# Changing a nanobody against the DENND5A RUN domain

The target is the RUN domain of rat DENN domain-containing protein 5A (DENND5A), and the binder is a 124-residue nanobody. Every structure and binding effect described here is computed, not measured.

Target sequence: TLLLCGECGLVSALEQAFQHGFKSPRLFKNVFIWDFLEKAQTYYETLEQNDVVPEENWHTRARNFCRFVTAVNNTPRNIGKDGKFQMLVCLGARDHLLHHWIALLADCPITAHMYEDVALIKDHTLVNSLIRVLQTLQEFNITLDTS

Starting design: EVQLLESGGGEVQPGGSLRLSCAASGFTVSIYRMSWYRQAPGKQREWVSYISPAGTPTYAESVKGRFTISRDNAKNTLYLQMSSLRAEDTAVYYCAKTPPYYDPDDIDNPDIVWGQGTLVTVKP

Computed backbone of the complex, before any changes:
């Protein structure tokens, strides 16, 4: 049900954005966007354990991202890695968190490793535009949801 | 307790070079986006460059190919190597600890921590 919410156009757009420039090793098993997100989660959890400045807004947003990835992984249904990505997007859209997560992921060292230099997620101008669009949609959705 | 101290500014002839330094304390530079901004007299502060936690640099079009941002994680220090300097590069240069908010032009963001600045003058 969450995978078929009214954000289906948004889910498809974000799938395309995250797929753009994504590295898939030819000699190994397929690497999914969900694998990237789990590696980003591990990075932020490790950083949280080692950083002496834990109360910045940035750290709160990273912790939030990690909690949502864990929640999706704990779903009792076998929805596959693509289904998990779709669920995360729907939850982020519902809770108005997508723009925060995009900003975190764009600066994440895991992104530098797993994405080609031409990737959308590495292009600061395109990422800024995406963040602004997502913020605008959240303001619009909040107005509709409260009516 | 978070502090940023810029140094290395001065006067230089057109075509010359300078290296700016920003010593950081109270936080670890490698886990934040670290940025350089500049403000020319009578103008709004403008973004110059940032380096991501991954170490990936990004530059404003006006300085691309002439300026190089870098950091030394062991010294907790950010650098800006400026080459081929022009009169329009004259400005006070600011080091900044910037959040992962992806709008370098949002200079009023309350999460930005600014240094005090160092003056670079390129003589006409």
């Amino acid at each position: 049900t969450l995978l078929l919410c009214g954000e289906c156009g948004l889910v498809s757009a974000l799938e395309q954005a995250f797929q753009h420039g994504f590295k898939s090793p030819r000699l190994f098993k397929n690497v999914f966007i969900w694998d990237f997100l789990e590696k980003a989660q591990t990075y932020y959890e490790t950083l949280e354990q080692n950083d002496v400045v834990p109360e910045e807004n940035w750290h709160t947003r990273a912790r939030n991202f990690c909690r949502f990835v864990t929640a999706v992984n704990n779903t009792p249904r076998n929805i596959g890695k693509d289904g998990k990505f779709q669920m995360l997007v729907c939850l982020g859209a519902r809770d108005h968190l997508l723009h925060h997560w995009i900003a975190l992921l764009a600066d994440c060292p895991i992104t530098a490793h797993m994405y080609e230099d031409v990737a959308l997620i590495k292009d600061h101008t395109l990422v800024n535009s995406l963040i602004r669009v997502l913020q605008t949609l959240q303001e619009f959705n909040i107005t509709l949801d409260t009516s | 307790e978070v502090q940023l101290l810029e140094s290395g500014g001065g006067e230089v002839q057109p075509g010359g070079s300078l290296r700016l330094s920003c010593a950081a304390s109270g936080f670890t530079v490698s886990i934040y986006r670290m940025s350089w901004y500049r403000q020319a007299p009578g103008k709004q502060r403008e973004w110059v460059s940032y380096i991501s936690p991954a170490g990936t640099p990004t530059y404003a079009e006006s300085v691309k190919g002439r300026f190089t941002i870098s950091r030394d994680n062991a010294k907790n220090t950010l650098y800006l190597q400026m080459s081929s300097l022009r009169a329009e590069d004259t400005a006070v240069y600011y080091c900044a600890k910037t959040p992962p908010y992806y709008d370098p032009d949002d200079i009023d963001n309350p999460d930005i921590v600014w240094g005090q600045g160092t003056l670079v003058t390129v003589k006409p």

Numbering runs sequentially along each chain and follows no antibody scheme.

The starting design meets the target with all three of its binding loops, or CDRs. In CDR1, Ile31 rests against target Leu47 and Asp51, Tyr32 hydrogen-bonds to target His59, and Arg33 forms a salt bridge with target Asp107. CDR2 lies along target Asp107, Pro109 and His124. In CDR3, Pro100 sits on target Trp58, Lys97 and Asp103 pair with target Glu56 and Arg132, and Asp111 hydrogen-bonds to target Asn57.

Each candidate is made from the running best, initially this design. Changes always name binder residues.

Candidate 1. P100G+Y102S replaces the proline on target Trp58 and a tyrosine with a backbone hydrogen bond to target Asn128. The variant is predicted to bind less tightly than the running best. It has no reliable pose, so its contacts cannot be read. Glycine lacks proline's ring and rigidity, which may leave CDR3 less well placed.

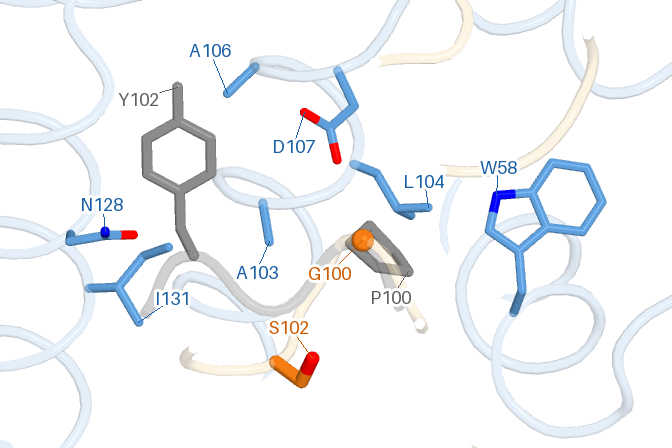
P100G+Y102S near target Trp58, Asp107 and Asn128, with old side chains gray, new ones orange and target residues blue. The close-ups each come from a single predicted structure, whose polar contacts are dashed; some don't hold up in repeat predictions, and the text doesn't count them.

Candidate 2. In I31Y+P53I+Y101Q+P104L, the outgoing Ile31 touches target Leu47 and Asp51, and Pro53 touches target Asp107 and Pro109. Tyr101 has no lasting contact, and Pro104 grazes target His124 and Asn128. Were the binder to take on these changes, the expected result would be a loss of binding. Its placement becomes uncertain, and no single change can be blamed.

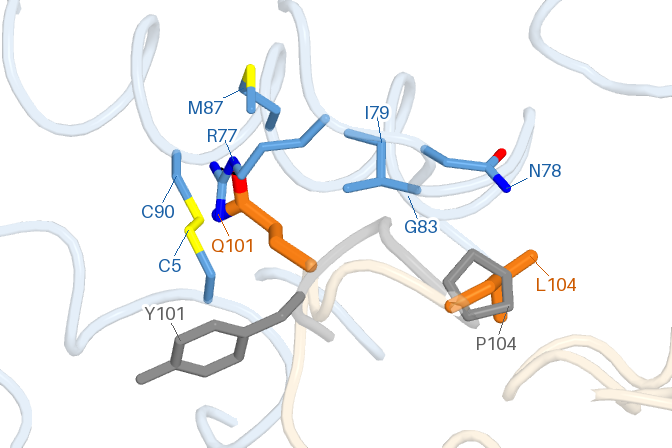
Y101Q+P104L near target Arg77, Ile79 and Met87, with the old binder laid onto the new pose.

Candidate 3. The binder is altered by I31K+T58S+P100G+Y102N, at positions meeting target Leu47 and Asp51, His124, Trp58 and Asn128. Its predicted grip is thereby loosened. Lysine could in principle pair with target Asp51, but no dependable pose shows whether it does.

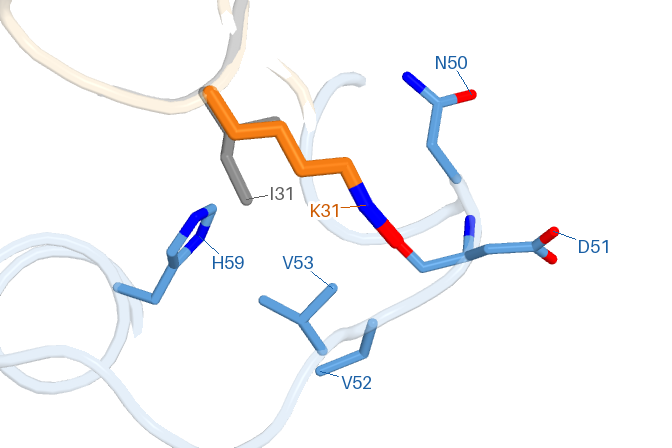
I31K near target Asn50, Asp51 and His59, with the old binder laid onto the new pose.

Candidate 4. R33Y+Y101D replaces the arginine paired with target Asp107 and the unengaged Tyr101. The modelled complex holds together less tightly than that of the running best, and its geometry is unresolved. Removing a positive charge and adding a negative one plausibly suits the surroundings of target Asp107 poorly.

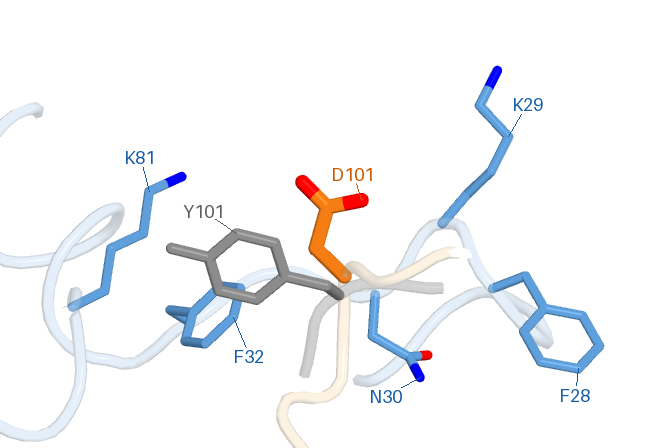
Y101D near target Phe28, Lys29 and Lys81, with the old binder laid onto the new pose.

Candidate 5. I31K+Y32A+T58S+Y102S involves CDR1 contacts with target Leu47, Asp51 and His59, along with contacts to target His124 and Asn128. Adopting it would bring a predicted loss of binding. No clear pose emerges. Alanine cannot make a side-chain hydrogen bond as Tyr32 can, which may contribute. The starting design remains the running best.

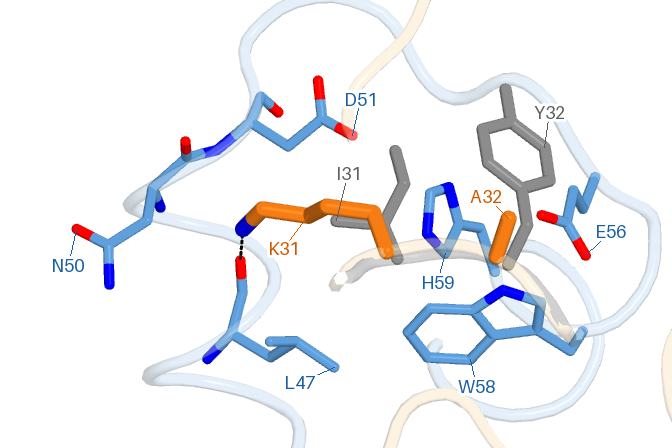
I31K+Y32A near target Leu47, Asp51 and His59, with the old binder laid onto the new pose.

Candidate 6. The binder is altered by S52N+T58S+Y101M+D105E. Beforehand, Ser52 just reaches target Asp107, Thr58 leans on target His124, and Tyr101 and Asp105 have no stable partner. The computed grip tightens, and all four changes carry forward. Met101 nestles among target Ala103, Ala106, His124, Val127 and Ile131, with a backbone hydrogen bond to target Asp107. Asn52 also hydrogen-bonds to that aspartate, while Ser58 and Glu105 make no lasting contact. A flexible nonpolar chain on a largely hydrophobic patch, with polar bonds at its edge, is the likely benefit, though no change is tested alone.

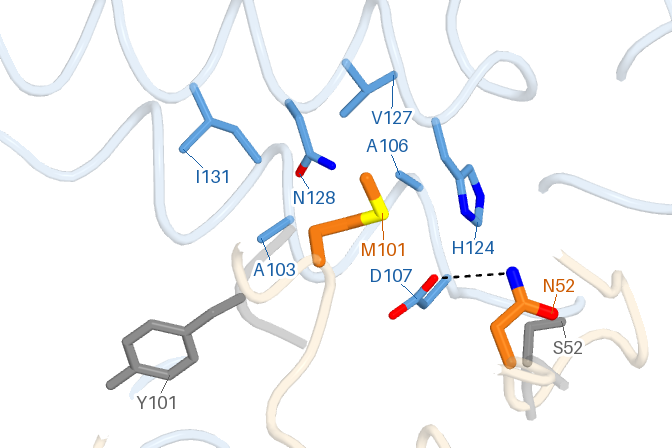
Y101M+S52N near target Ala103, Asp107, His124, Val127 and Ile131.

Candidate 7. P100G+M101Y replaces the proline on target Trp58 and the methionine in that patch. The variant is predicted to bind less tightly than the running best. Tyr101 now occupies the patch and hydrogen-bonds to target Asn128 and the backbone of target His124. Gly100, however, only brushes target Trp58, and Lys97 loses its salt bridge to target Glu56. These losses may outweigh the gains: extra hydrogen bonds do not guarantee a better interface.

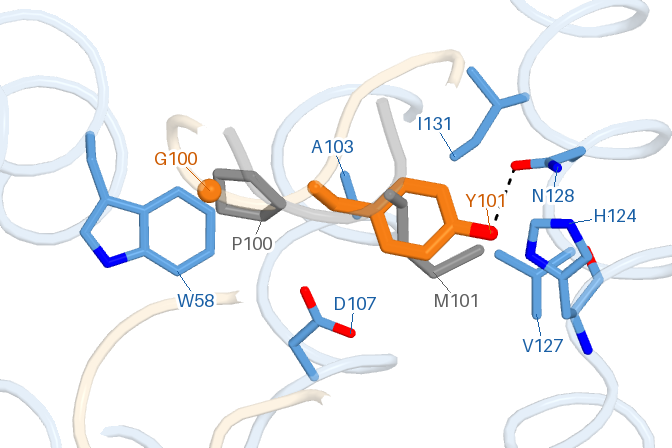
P100G+M101Y near target Trp58, His124 and Asn128.

Candidate 8. A54L+M101V replaces an alanine skimming target Asp107, Cys108, Pro109 and Ala112, and the methionine in the hydrophobic patch. Were the binder to accept both, the predicted result would be a large loss of binding. There is no trustworthy pose to explain it. Short, branched valine may lack methionine's reach, or leucine may crowd CDR2 against the target.

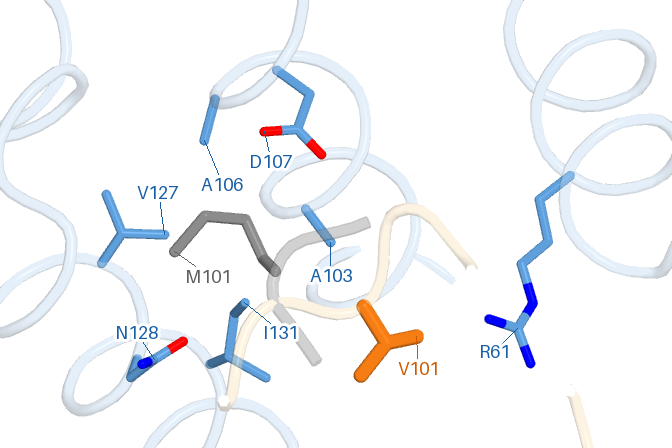
M101V near target Ala103, Ala106, Val127 and Ile131.

Candidate 9. The binder is altered by I31L+N52S+P100F+M101Y, whose old residues meet target Asp51, Asp107, Trp58 and the hydrophobic patch, respectively. Its modelled grip is greatly loosened, and it finds no settled position. Adjacent aromatic rings may be too bulky here, and serine may fall short of the hydrogen bond that Asn52 makes.

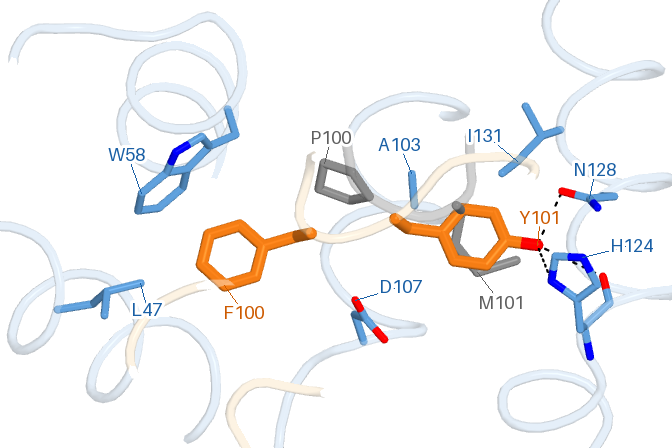
P100F+M101Y near target Trp58, Ala103 and Asp107.

Candidate 10. I31V+P57I trims the isoleucine beside target Asp51 and replaces a CDR2 proline with no regular contact. The complex is predicted to be tighter than that of the running best, and both changes are kept. Val31 lies against target Leu47, while Ile57 stays unengaged. Binder Val2 gains a contact with target Val53, and Met101 loses one with target His124. These small shifts do not clearly explain the gain.

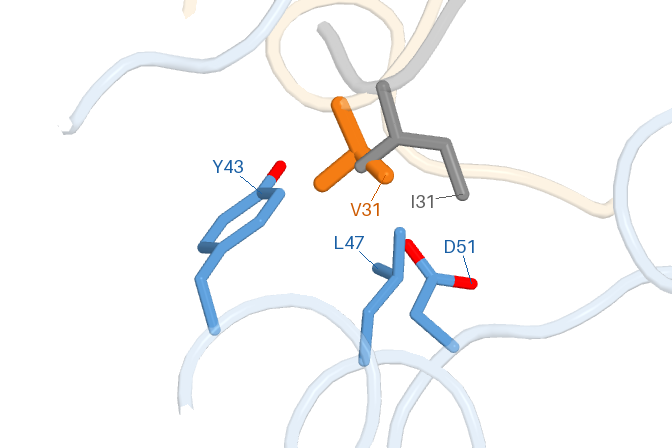
I31V near target Tyr43, Leu47 and Asp51.

Candidate 11. In V29L+T98L+P100G+Y102S, the first two positions have no consistent partner. Pro100 fits against target Trp58, Ala103, Leu104 and Asp107, and Tyr102 contacts target Asn128, Ile131 and Gln135. Taking on this set would mean a large loss of predicted binding. The pose shifts: Gly100 merely grazes target Ala103, Ser102 scarcely reaches target Asn128, and neither leucine engages. Tyr32 leaves target Trp58, and Tyr50 loses its hydrogen bond to target His124. Weakened CDR3 packing may thus be unsettling the other loops.

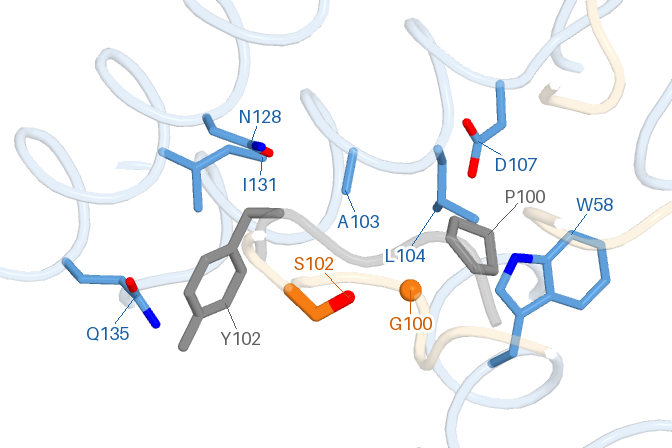
P100G+Y102S near target Trp58, Ala103, Asn128 and Gln135.

Candidate 12. The binder is altered by Y102S+I107V, replacing the tyrosine on target Asn128, Ile131 and Gln135 and an isoleucine without a firm contact. Its computed grip is much loosened, with no reliable placement. Pro100 is intact, so this loss needs no glycine there, but contacts cannot reveal its cause.

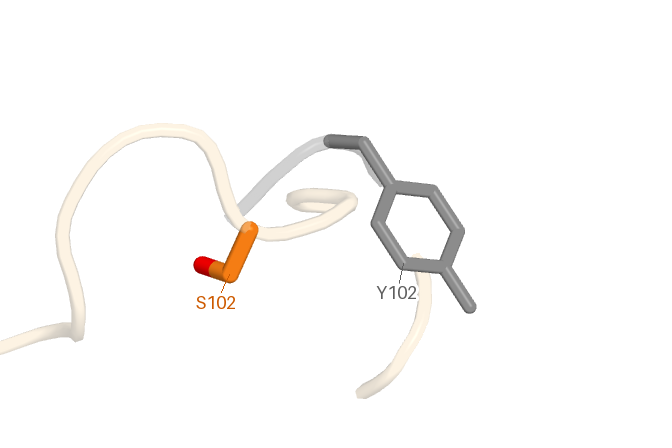
Y102S with the old binder laid onto the new pose and no target residue within drawing range.

Candidate 13. G55E+Y102S replaces a CDR2 glycine that has no steady partner, and the same tyrosine on target Asn128, Ile131 and Gln135. The variant is predicted to bind far less tightly than the running best, and its pose is uncertain. Suspicion falls on the recurring Ser102, perhaps through an effect on loop shape, although it never appears alone.

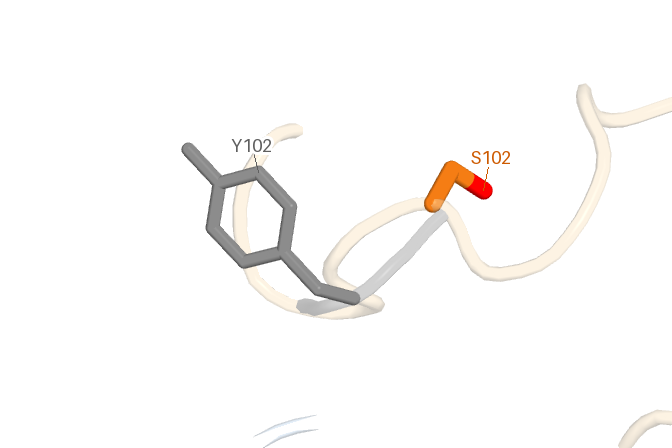
Y102S with the old binder laid onto the new pose, drawn without target residues.

Candidate 14. V31R+Y102Q replaces the valine on target Leu47 and, again, the tyrosine on target Asn128, Ile131 and Gln135. Were the binder to take on both, the predicted result would be an improvement in binding, so this becomes the running best. Arg31 lies along target Leu47 and Asn50, forms a salt bridge with target Asp51 and makes a backbone hydrogen bond to target Tyr43. Nearby, Gly26 and Phe27 gain contacts with target Val52 and Asp51. Gln102 has no lasting contact, which suggests that the gain comes from CDR1 and that the tyrosine's contacts can be spared in this setting.

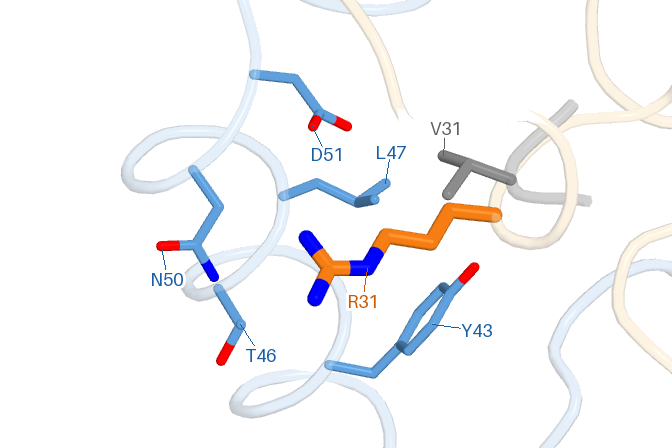
V31R near target Tyr43, Leu47, Asn50 and Asp51.

Candidate 15. The binder is altered by P100G+Q102S, replacing the proline on target Trp58, Ala103, Leu104 and Asp107, and the unengaged glutamine. Its predicted grip is sharply loosened, and no dependable pose remains. As in candidate 1, lost proline packing and a floppier loop are plausible causes, though serine may share responsibility.

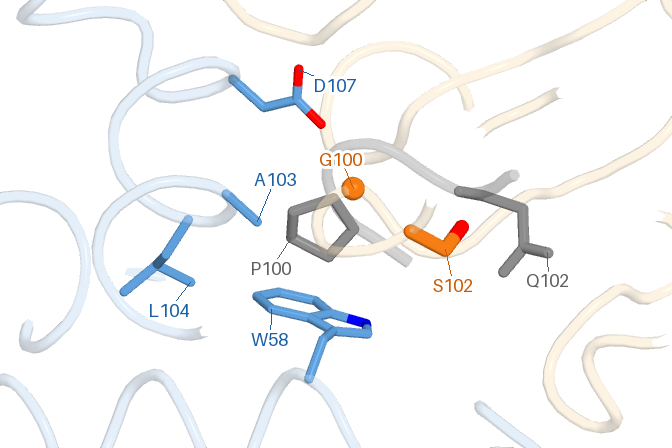
P100G+Q102S near target Trp58, Ala103, Leu104 and Asp107.

The overall best is candidate 14, which differs from the start by I31R+S52N+P57I+T58S+Y101M+Y102Q+D105E. It is predicted to bind far better than the starting design, with moderate confidence in the modelled interface.

Final design: EVQLLESGGGEVQPGGSLRLSCAASGFTVSRYRMSWYRQAPGKQREWVSYINPAGTISYAESVKGRFTISRDNAKNTLYLQMSSLRAEDTAVYYCAKTPPMQDPEDIDNPDIVWGQGTLVTVKP

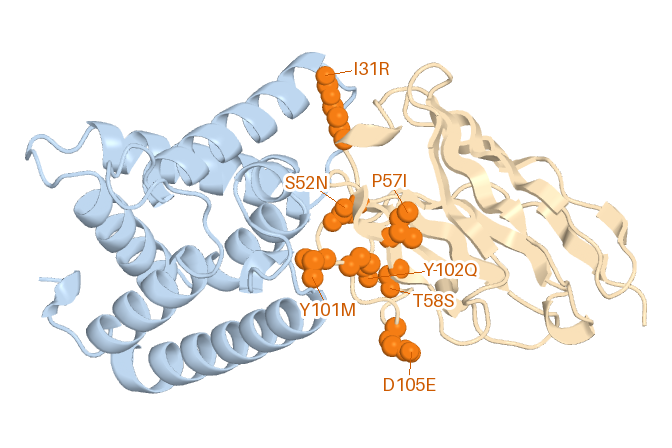
The final complex, with the target pale blue, the binder pale orange and side chains that differ from the start as orange spheres.

Against this target, the predictions favor a nonpolar center in CDR3: rigid Pro100 against target Trp58, and long, flexible Met101 among target Ala103, Ala106, Val127 and Ile131. Around it, they favor positive or hydrogen-bonding partners for the target's acids: Arg33 and Asn52 for Asp107, Lys97 for Glu56, and Arg31 and Tyr32 for Asp51. Arginine seems to suit position 31 because it can both lie on target Leu47 and reach a charge. Lysine there appears only in losing combinations.

The predictions disfavor every combination containing glycine or phenylalanine at binder position 100, a replacement for Met101 or Arg33, or serine or asparagine at 102, where glutamine is tolerated. Because the changes always come in groups, these are patterns to avoid, and the effect of each residue alone remains an inference.